Designing a minibinder against Rpb4

A protein surface that mixes hydrophobic and charged side chains poses a double problem: a binder must cover the greasy patches without stranding polar groups away from both water and a partner. Our target, the RNA polymerase II subunit Rpb4 of Schizosaccharomyces pombe, presents such a surface, built largely from helices. All structures and outcomes here are computer predictions of binding, not measurements.

The target sequence: MPRAIFEEDAAQLKLGPEFENEDMLTVSEAKILIETVLAQRARETNGEIPMTDVMKKTVAYFNVFARFKTAEATYACERILGNRFHKFERAQLGTLCCEDAEEARTLIPSLANKIDDQNLQGILDELSTLRKFQD

The starting binder, of 93 residues: GDDDKEEEDLELYLSFVKSLLAIAVKSLPKGATVTYKRKKEGDDLYYYINVTSKKPVKARQLMLFKALKPFVEVNIKRISKKKVKITIKVKLN

Here is the predicted structure of the unmutated complex.
């Protein structure tokens, strides 16, 4: 039986109960979580990391899609984003890594009245620099 | 055992699918009406997402749905410049 259809404006940051109760991670943060799970399994199995087909698919996806490749870069991204954004916006900004404020406002419509272009561009420039010069 | 790891991995996978879908939906045009229906058929989980926007939906606003393709099955059908249907198929096995 399908869940109730939500009819909220997507840009107003309300998606209904199924999605509102989820932690919103950037793709890079999700990659770190996966690596943590695998490291724990390696400790428990004394070196061998058993991986289900689903976990293999998950690892492959996030290794390719994550724009911040190390834990250090991922945590630096988190610090740049700070606490000013809604969890959805934070996940979008850290995952998309837009080059300029116009692109960011197009792809993250909820930002329209939250932050001016100069401050948004500053955040985007910091993220871009981090991405380009990460190890 | 192995069944416990399989269930844990599936739960984590589904959590990521939901998070990525939420992010993708939030990248749709301001004022767009988004409805969805979730349906499980055997070992497959489907999300049928209907988008009706007041402004034309740009290709770049669908980018995060397209980026899901290696992770889940994605079909995007443009009904018009302002109406898009997106089918997400998630294999649970």
């Amino acid at each position: 039986m399908p869940r109730a259809i939500f009819e909220e404006d997507a840009a107003q940051l309300k998606l209904g109960p199924e999605f509102e109760n989820e932690d919103m991670l950037t793709v890079s943060e999700a990659k770190i979580l996966i690596e943590t799970v695998l490291a724990q399994r390696a400790r428990e199995t004394n070196g061998e990391i058993p991986m289900t087909d689903v976990m293999k698919k998950t690892v492959a996806y996030f290794n390719v899609f994550a724009r911040f490749k190390t834990a250090e870069a991922t945590y630096a991204c988190e610090r740049i984003l700070g606490n000013r954004f809604h969890k959805f916006e934070r996940a979008q900004l850290g995952t998309l890594c837009c080059e300029d404020a116009e692109e960011a406002r197009t792809l993250i419509p909820s930002l329209a009245n939250k932050i001016d272009d100069q401050n948004l561009q500053g955040i985007l420039d910091e993220l871009s620099t981090l991405r380009k010069f990460q190890d | 055992g192995d069944d416990d790891k399989e269930e844990e991995d599936l739960e984590l996978y589904l959590s990521f699918v939901k998070s990525l879908l939420a992010i993708a939906v939030k990248s749709l045009p301001k004022g767009a009406t988004v409805t969805y229906k979730r349906k499980k058929e055997g070992d497959d989980l489907y999300y049928y997402i209907n988008v009706t926007s007041k402004k034309p939906v740009k290709a770049r606003q669908l980018m995060l749905f397209k980026a899901l393709k290696p992770f889940v099955e994605v079909n995007i059908k443009r009904i018009s410049k302002k109406k898009v249907k997106i089918t997400i198929k998630v294999k649970l096995n």

The binder meets the target with two helices, a loop and a strand. Each design modifies the parent sequence, meaning the best so far, and its substitutions carry forward only if it improves on that parent. Substituted residues are always the binder's, and the partners they touch are the target's.

We begin in the loop with L28M and K30Y, where Leu28 grazes Pro109 and Lys30 rests on Ala11. As a result, predicted affinity is neither gained nor lost. Met28 remains peripheral, and Tyr30 trades Ala11 for Ala10.

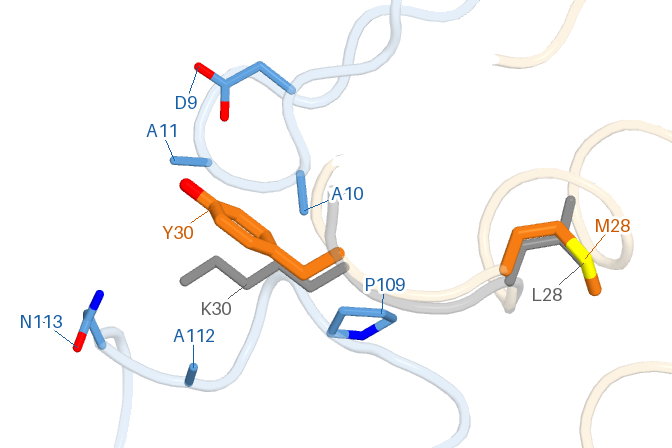
L28M and K30Y near target Ala10, Ala11 and Pro109, with old side chains gray, new ones orange and target residues blue. Only one of the repeated predictions is pictured each time, with dashes for its possible hydrogen bonds; the description keeps to bonds found in a majority of the models.

Y47E replaces a strand tyrosine hydrogen-bonded to Glu18, and F71L a second-helix ring lying against Thr58, Tyr61 and Phe62. This form is predicted to perform better and becomes the parent sequence. Leu71 contacts Lys57 and Tyr61. Glu47 sits near the like charge of Glu18, so leucine seems the likelier benefit, though neither is tested alone.

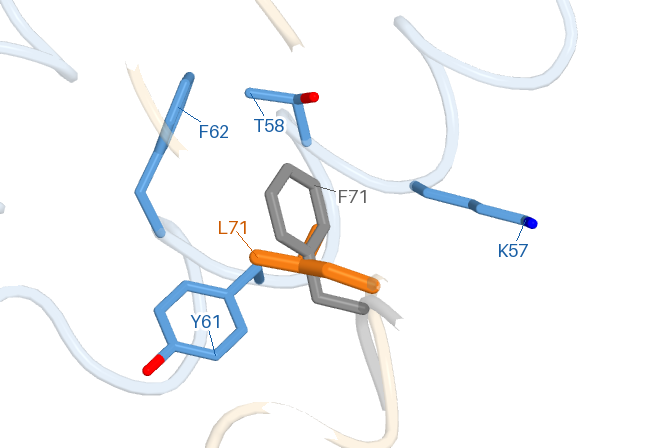
F71L beside target Lys57, Thr58, Tyr61 and Phe62.

Next come K26G, R38T and P70M. Lys26 touches Phe88, Arg38 grazes Glu18, and Pro70 meets Tyr61. With these in place, the modelled target is engaged about as well as before. Met70 spreads over Ala60, Tyr61 and Phe65, perhaps offsetting the packing lost with Gly26.

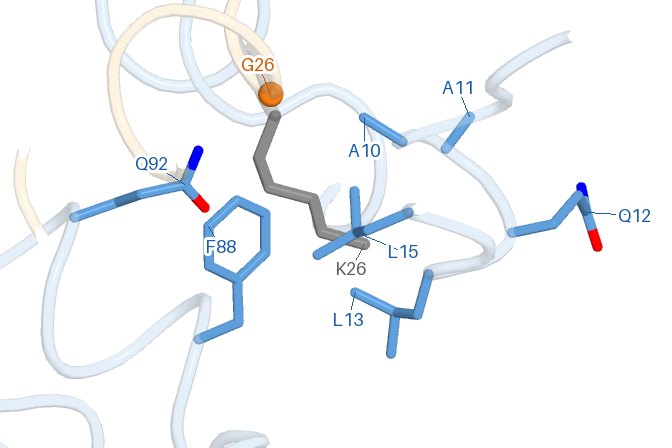
K26G near target Phe88 and Gln92.

T35L alters a contact with Ile5, and R60I removes a salt bridge to Glu103. They yield a binder predicted to be equivalent to the parent. Leu35 keeps Ile5 and Ile60 lies against Glu103 and Leu107, suggesting that packing can replace this bridge.

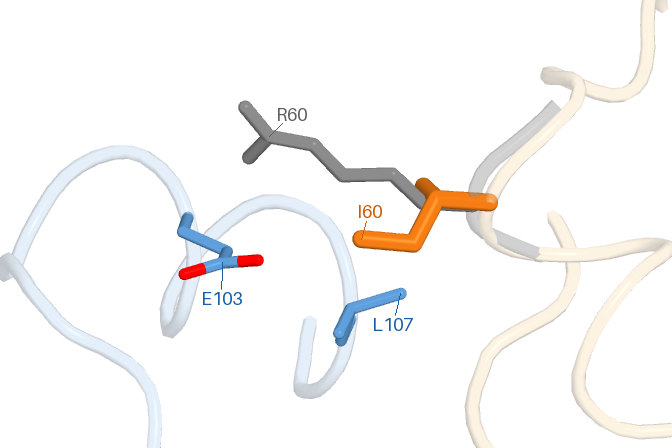
R60I beside target Glu103 and Leu107.

E8M, Y36W and R38K change residues that respectively pair with Arg41, touch Phe6 and graze Glu18. As a result, predicted affinity is lost. Trp36 adds contacts and Lys38 pairs with Glu18, but Met8 scarcely reaches the target. The lost salt bridge may outweigh the gains.

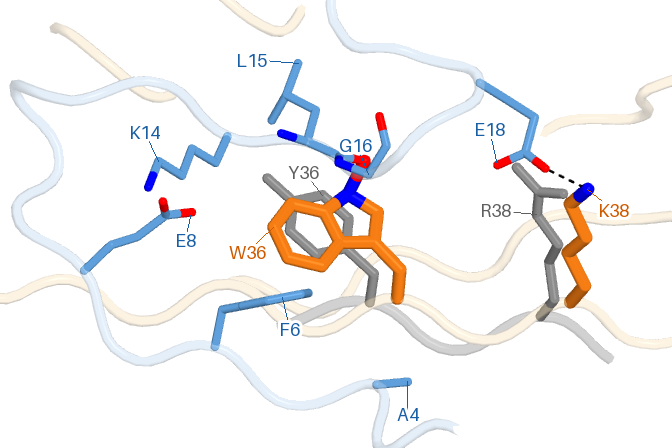
Y36W and R38K near target Phe6, Leu15 and Glu18.

Now consider Y13F, S27D and Y36F, at positions touching Val54, Leu107 and Phe6. This form performs far worse in prediction, and no reliable bound arrangement emerges. Placing a carboxylate against Leu107 could be costly, but there are no contacts to confirm this.

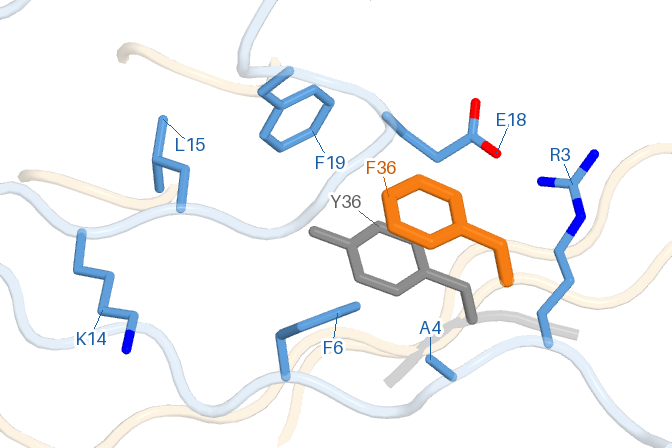
Y36F with target Phe6, Leu15 and Phe19.

K26G and P70M return, at the Phe88 and Tyr61 contacts, joined by A67S, whose alanine only brushes Tyr61. With these in place, the target is engaged slightly better in the model, and all three carry forward. Ser67 hydrogen-bonds to Tyr61 and touches Phe65, while Met70 also reaches Val64. Since the other two gave no gain alongside R38T, the serine hydroxyl is the likely contributor.

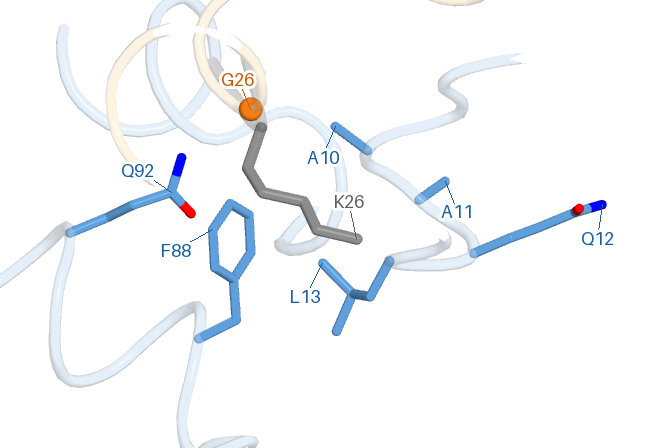
K26G near target Leu13, Phe88 and Gln92.

In K18H, G26F and L71N, the outgoing lysine pairs with Glu22, the glycine backbone bonds to Gln92, and the leucine touches Lys57 and Tyr61. The substitutions yield a looser predicted binder. Phe26 finds Arg3, Phe6 and Phe88, but His18 loses the salt bridge and Asn71 puts a polar amide against Tyr61, both plausible costs.

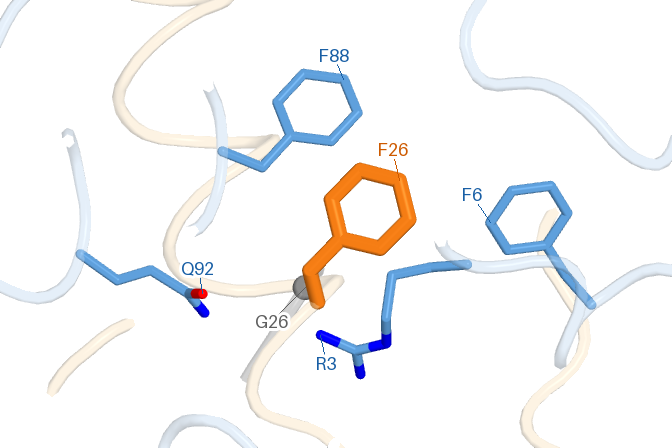
G26F among target Arg3, Phe6 and Phe88.

D9E, Y13I and S27N follow. Asp9 bonds to Arg41 and Thr52, Tyr13 touches Val54, and Ser27 bonds to the Leu107 backbone. Computed affinity is essentially unchanged. Glu9 keeps the salt bridge, Ile13 covers Val54 and Asn27 keeps the backbone bond, so the main roles seem preserved.

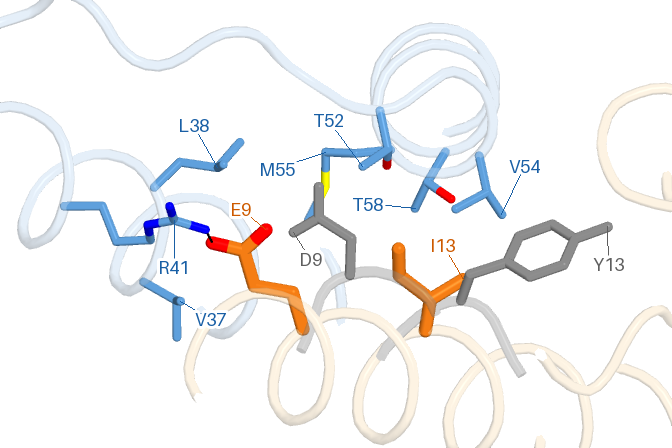
D9E and Y13I near target Arg41, Thr52, Val54 and Met55.

K5E reverses a charge lying against Arg41, and S67A removes the hydroxyl bonded to Tyr61. This form is predicted to perform worse than the parent. Glu5 touches Arg41 and Ile49, while Ala67 keeps its packing without the hydrogen bond, again suggesting that the bond matters.

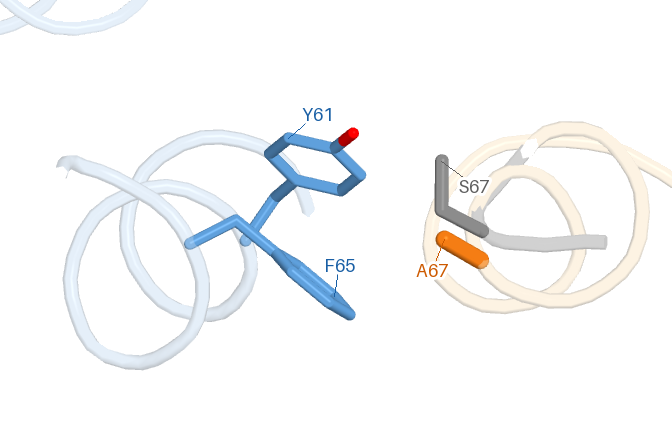
S67A beside target Tyr61 and Phe65.

K5E is then combined with E6Q, at a Thr52 contact, and A32R, where alanine skims Phe6 and Glu8. The modelled target is engaged about as well as by the parent. Gln6 loosens its contact, and Arg32 pairs with Asp9. Tolerance of Glu5 here points to S67A as the previous design's problem.

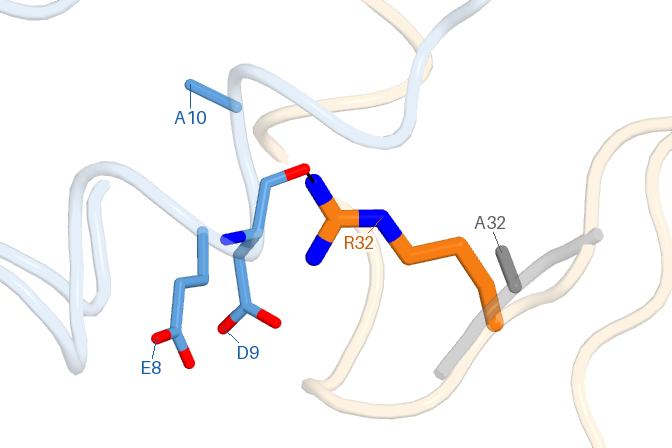
A32R near target Glu8 and Asp9.

L12W enlarges a residue touching Met55, and R60Y replaces the partner of Glu103. The pair yields a binder of equivalent predicted affinity. Trp12 reaches Leu33, Ile34 and Val37, and Tyr60 hydrogen-bonds to Thr106, apparently an even exchange.

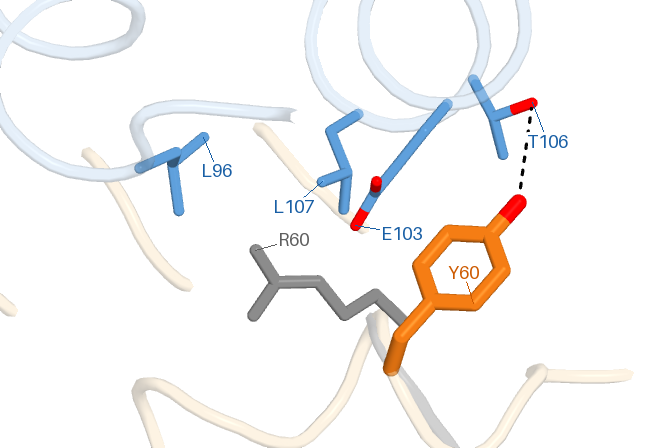
R60Y beside target Glu103, Thr106 and Leu107.

S27T alters the serine bonded to the Leu107 backbone, and R38T an arginine now without a steady partner. As a result, a little predicted affinity is gained, and both enter the parent sequence. Thr27 touches Leu107 without that bond, Thr38 grazes Met1, and binder Val34 gains a backbone bond to target Phe6. These contacts do not clearly explain the gain.

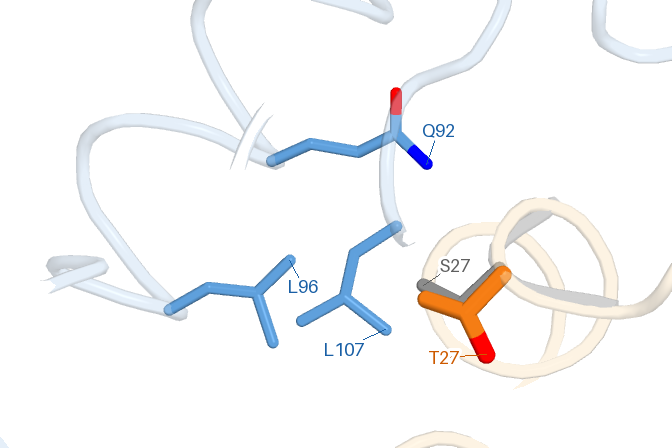
S27T near target Gln92, Leu96 and Leu107.

The next design carries L12F, K37T and S67G. Leu12 touches Ile34, Val37 and Met55, Lys37 meets Arg3, and Ser67 bonds to Tyr61. This form performs worse in the model. Phe12 packs widely and Thr37 meets Met1, but Gly67 nearly loses contact and binder Lys18 parts from target Glu22. Either loss could be responsible.

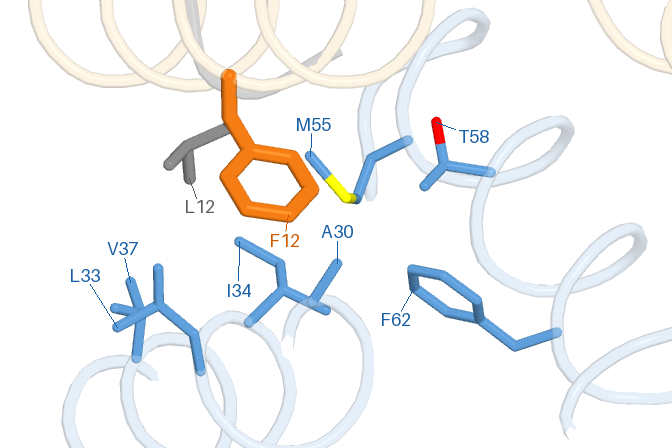
L12F among target Leu33, Ile34, Met55 and Phe62.

L21W and A22V change residues that respectively graze and press against Phe19, while R60Y again replaces the Glu103 salt bridge. With these in place, predicted engagement matches the parent's. Val22 gains neighbours and Tyr60 bonds to Thr106, but Trp21 hardly touches anything, so its bulk probably goes unused.

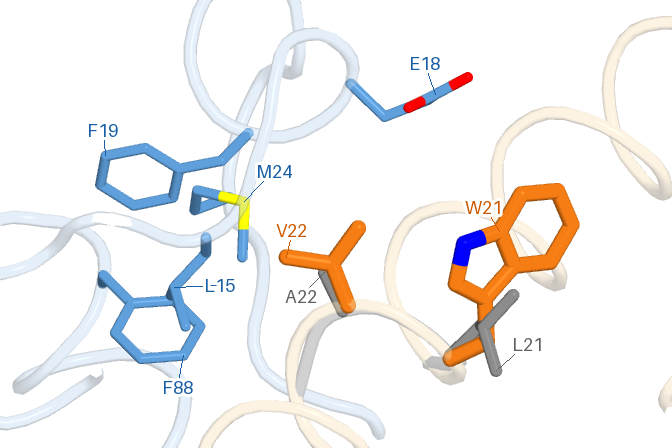
L21W and A22V near target Glu18, Phe19 and Phe88.

G31H and A32Y alter loop residues whose backbones bond to target Glu8, and M70I alters the methionine over Ala60, Tyr61, Val64 and Phe65. They yield a slightly looser predicted binder. Both loop residues disengage, Ile70 misses Val64, and the binder shifts, which makes the cause hard to assign.

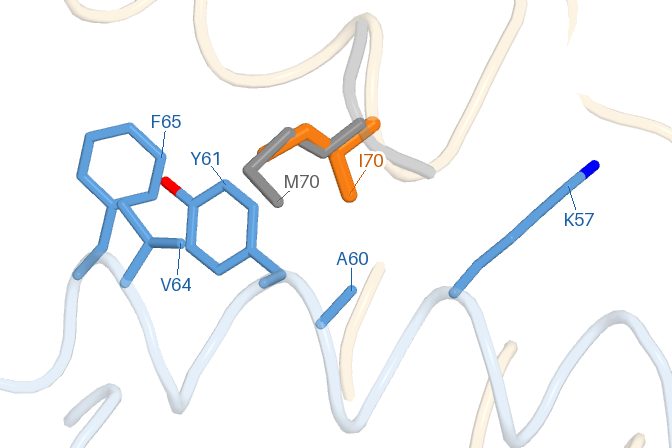
M70I beside target Ala60, Tyr61, Val64 and Phe65.

K5I, Y13F and S19N all lie in the first helix, where Lys5 touches Arg41, Tyr13 touches Val54, and Ser19 brushes Met24 and Leu25. Predicted affinity rises slightly, and all three are kept. Ile5 covers Arg41 and Ile49 with no like charge, Phe13 retains Val54, and Asn19 bonds to the Leu25 backbone. The added packing and hydrogen bond may both help.

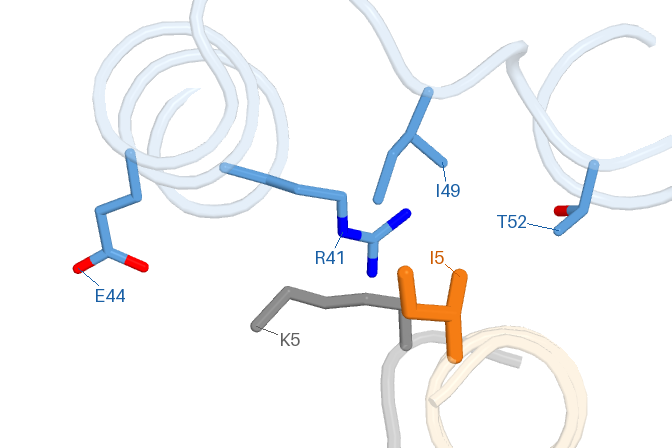
K5I near target Arg41 and Ile49.

In K18I, T27Q and K30N, the outgoing residues respectively pair with Glu18, rest on Leu107 and skim target Glu8. This form is predicted to perform worse. The binder shifts, with Ile18 on Leu13 and Leu15, Asn30 bonded to the Pro109 backbone, and Gln27 scarcely engaged. Losing the salt bridge and the Leu107 packing is a plausible cause.

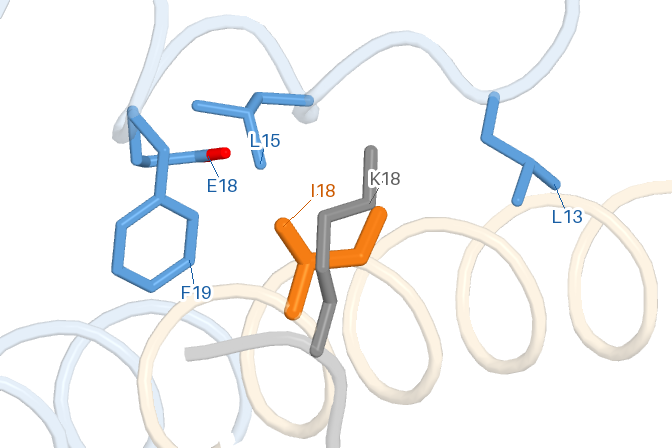
K18I among target Leu13, Leu15, Glu18 and Phe19.

T27W changes the Leu107 contact, and T33I a strand residue with no steady partner. With these in place, the modelled target is engaged less well. Trp27 reaches Gln92, Leu96 and Leu107, and Ile33 meets Glu7, but binder Leu64 loses target Leu96. The large ring may displace existing packing.

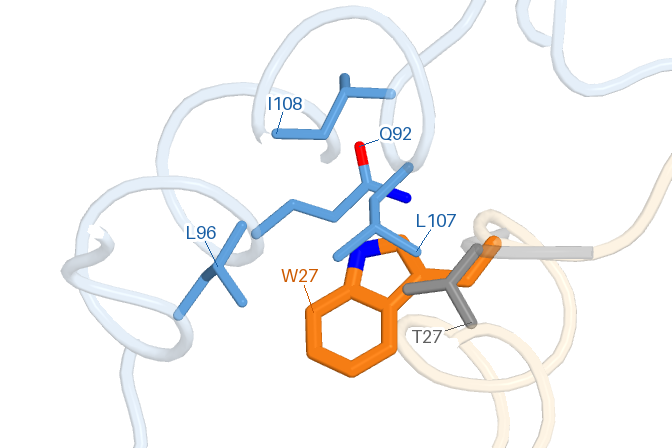
T27W beside target Gln92, Leu96 and Leu107.

The best design overall carries K5I, Y13F, S19N, K26G, S27T, R38T, Y47E, A67S, P70M and F71L. It is predicted to bind far better than the starting binder, with a confidently modelled interface.

Its sequence: GDDDIEEEDLELFLSFVKNLLAIAVGTLPKGATVTYKTKKEGDDLYEYINVTSKKPVKARQLMLFKSLKMLVEVNIKRISKKKVKITIKVKLN

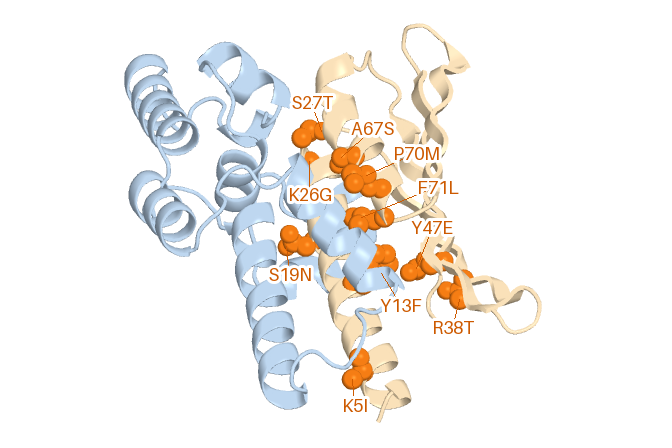
The whole complex, with the target pale blue, the binder pale orange and the substituted side chains as orange spheres.

What does this target want? The predictions favor two helices with hydrophobic faces and well-placed polar partners. On the binder's first helix, Phe16, Leu20 and Ile23 supply central packing, though they are never varied. Around them, the favored pattern is an acid at position 9 for target Arg41, hydrophobic residues at 5 and 13, lysine at 18 for target Glu18 or Glu22, asparagine at 19 for the target backbone, and a compact neutral residue at 27 against target Leu107. On the second helix, the predictions favor serine at 67 bonding to target Tyr61, with methionine at 70 and leucine at 71 packed around that ring, while position 60 accepts varied chemistry.

The predictions argue against removing the hydroxyl at 67 or the positive charge at 18, and against a large or acidic residue at 27, although each warning rests on combined substitutions. Added bulk often brings new contacts here without improving predicted binding.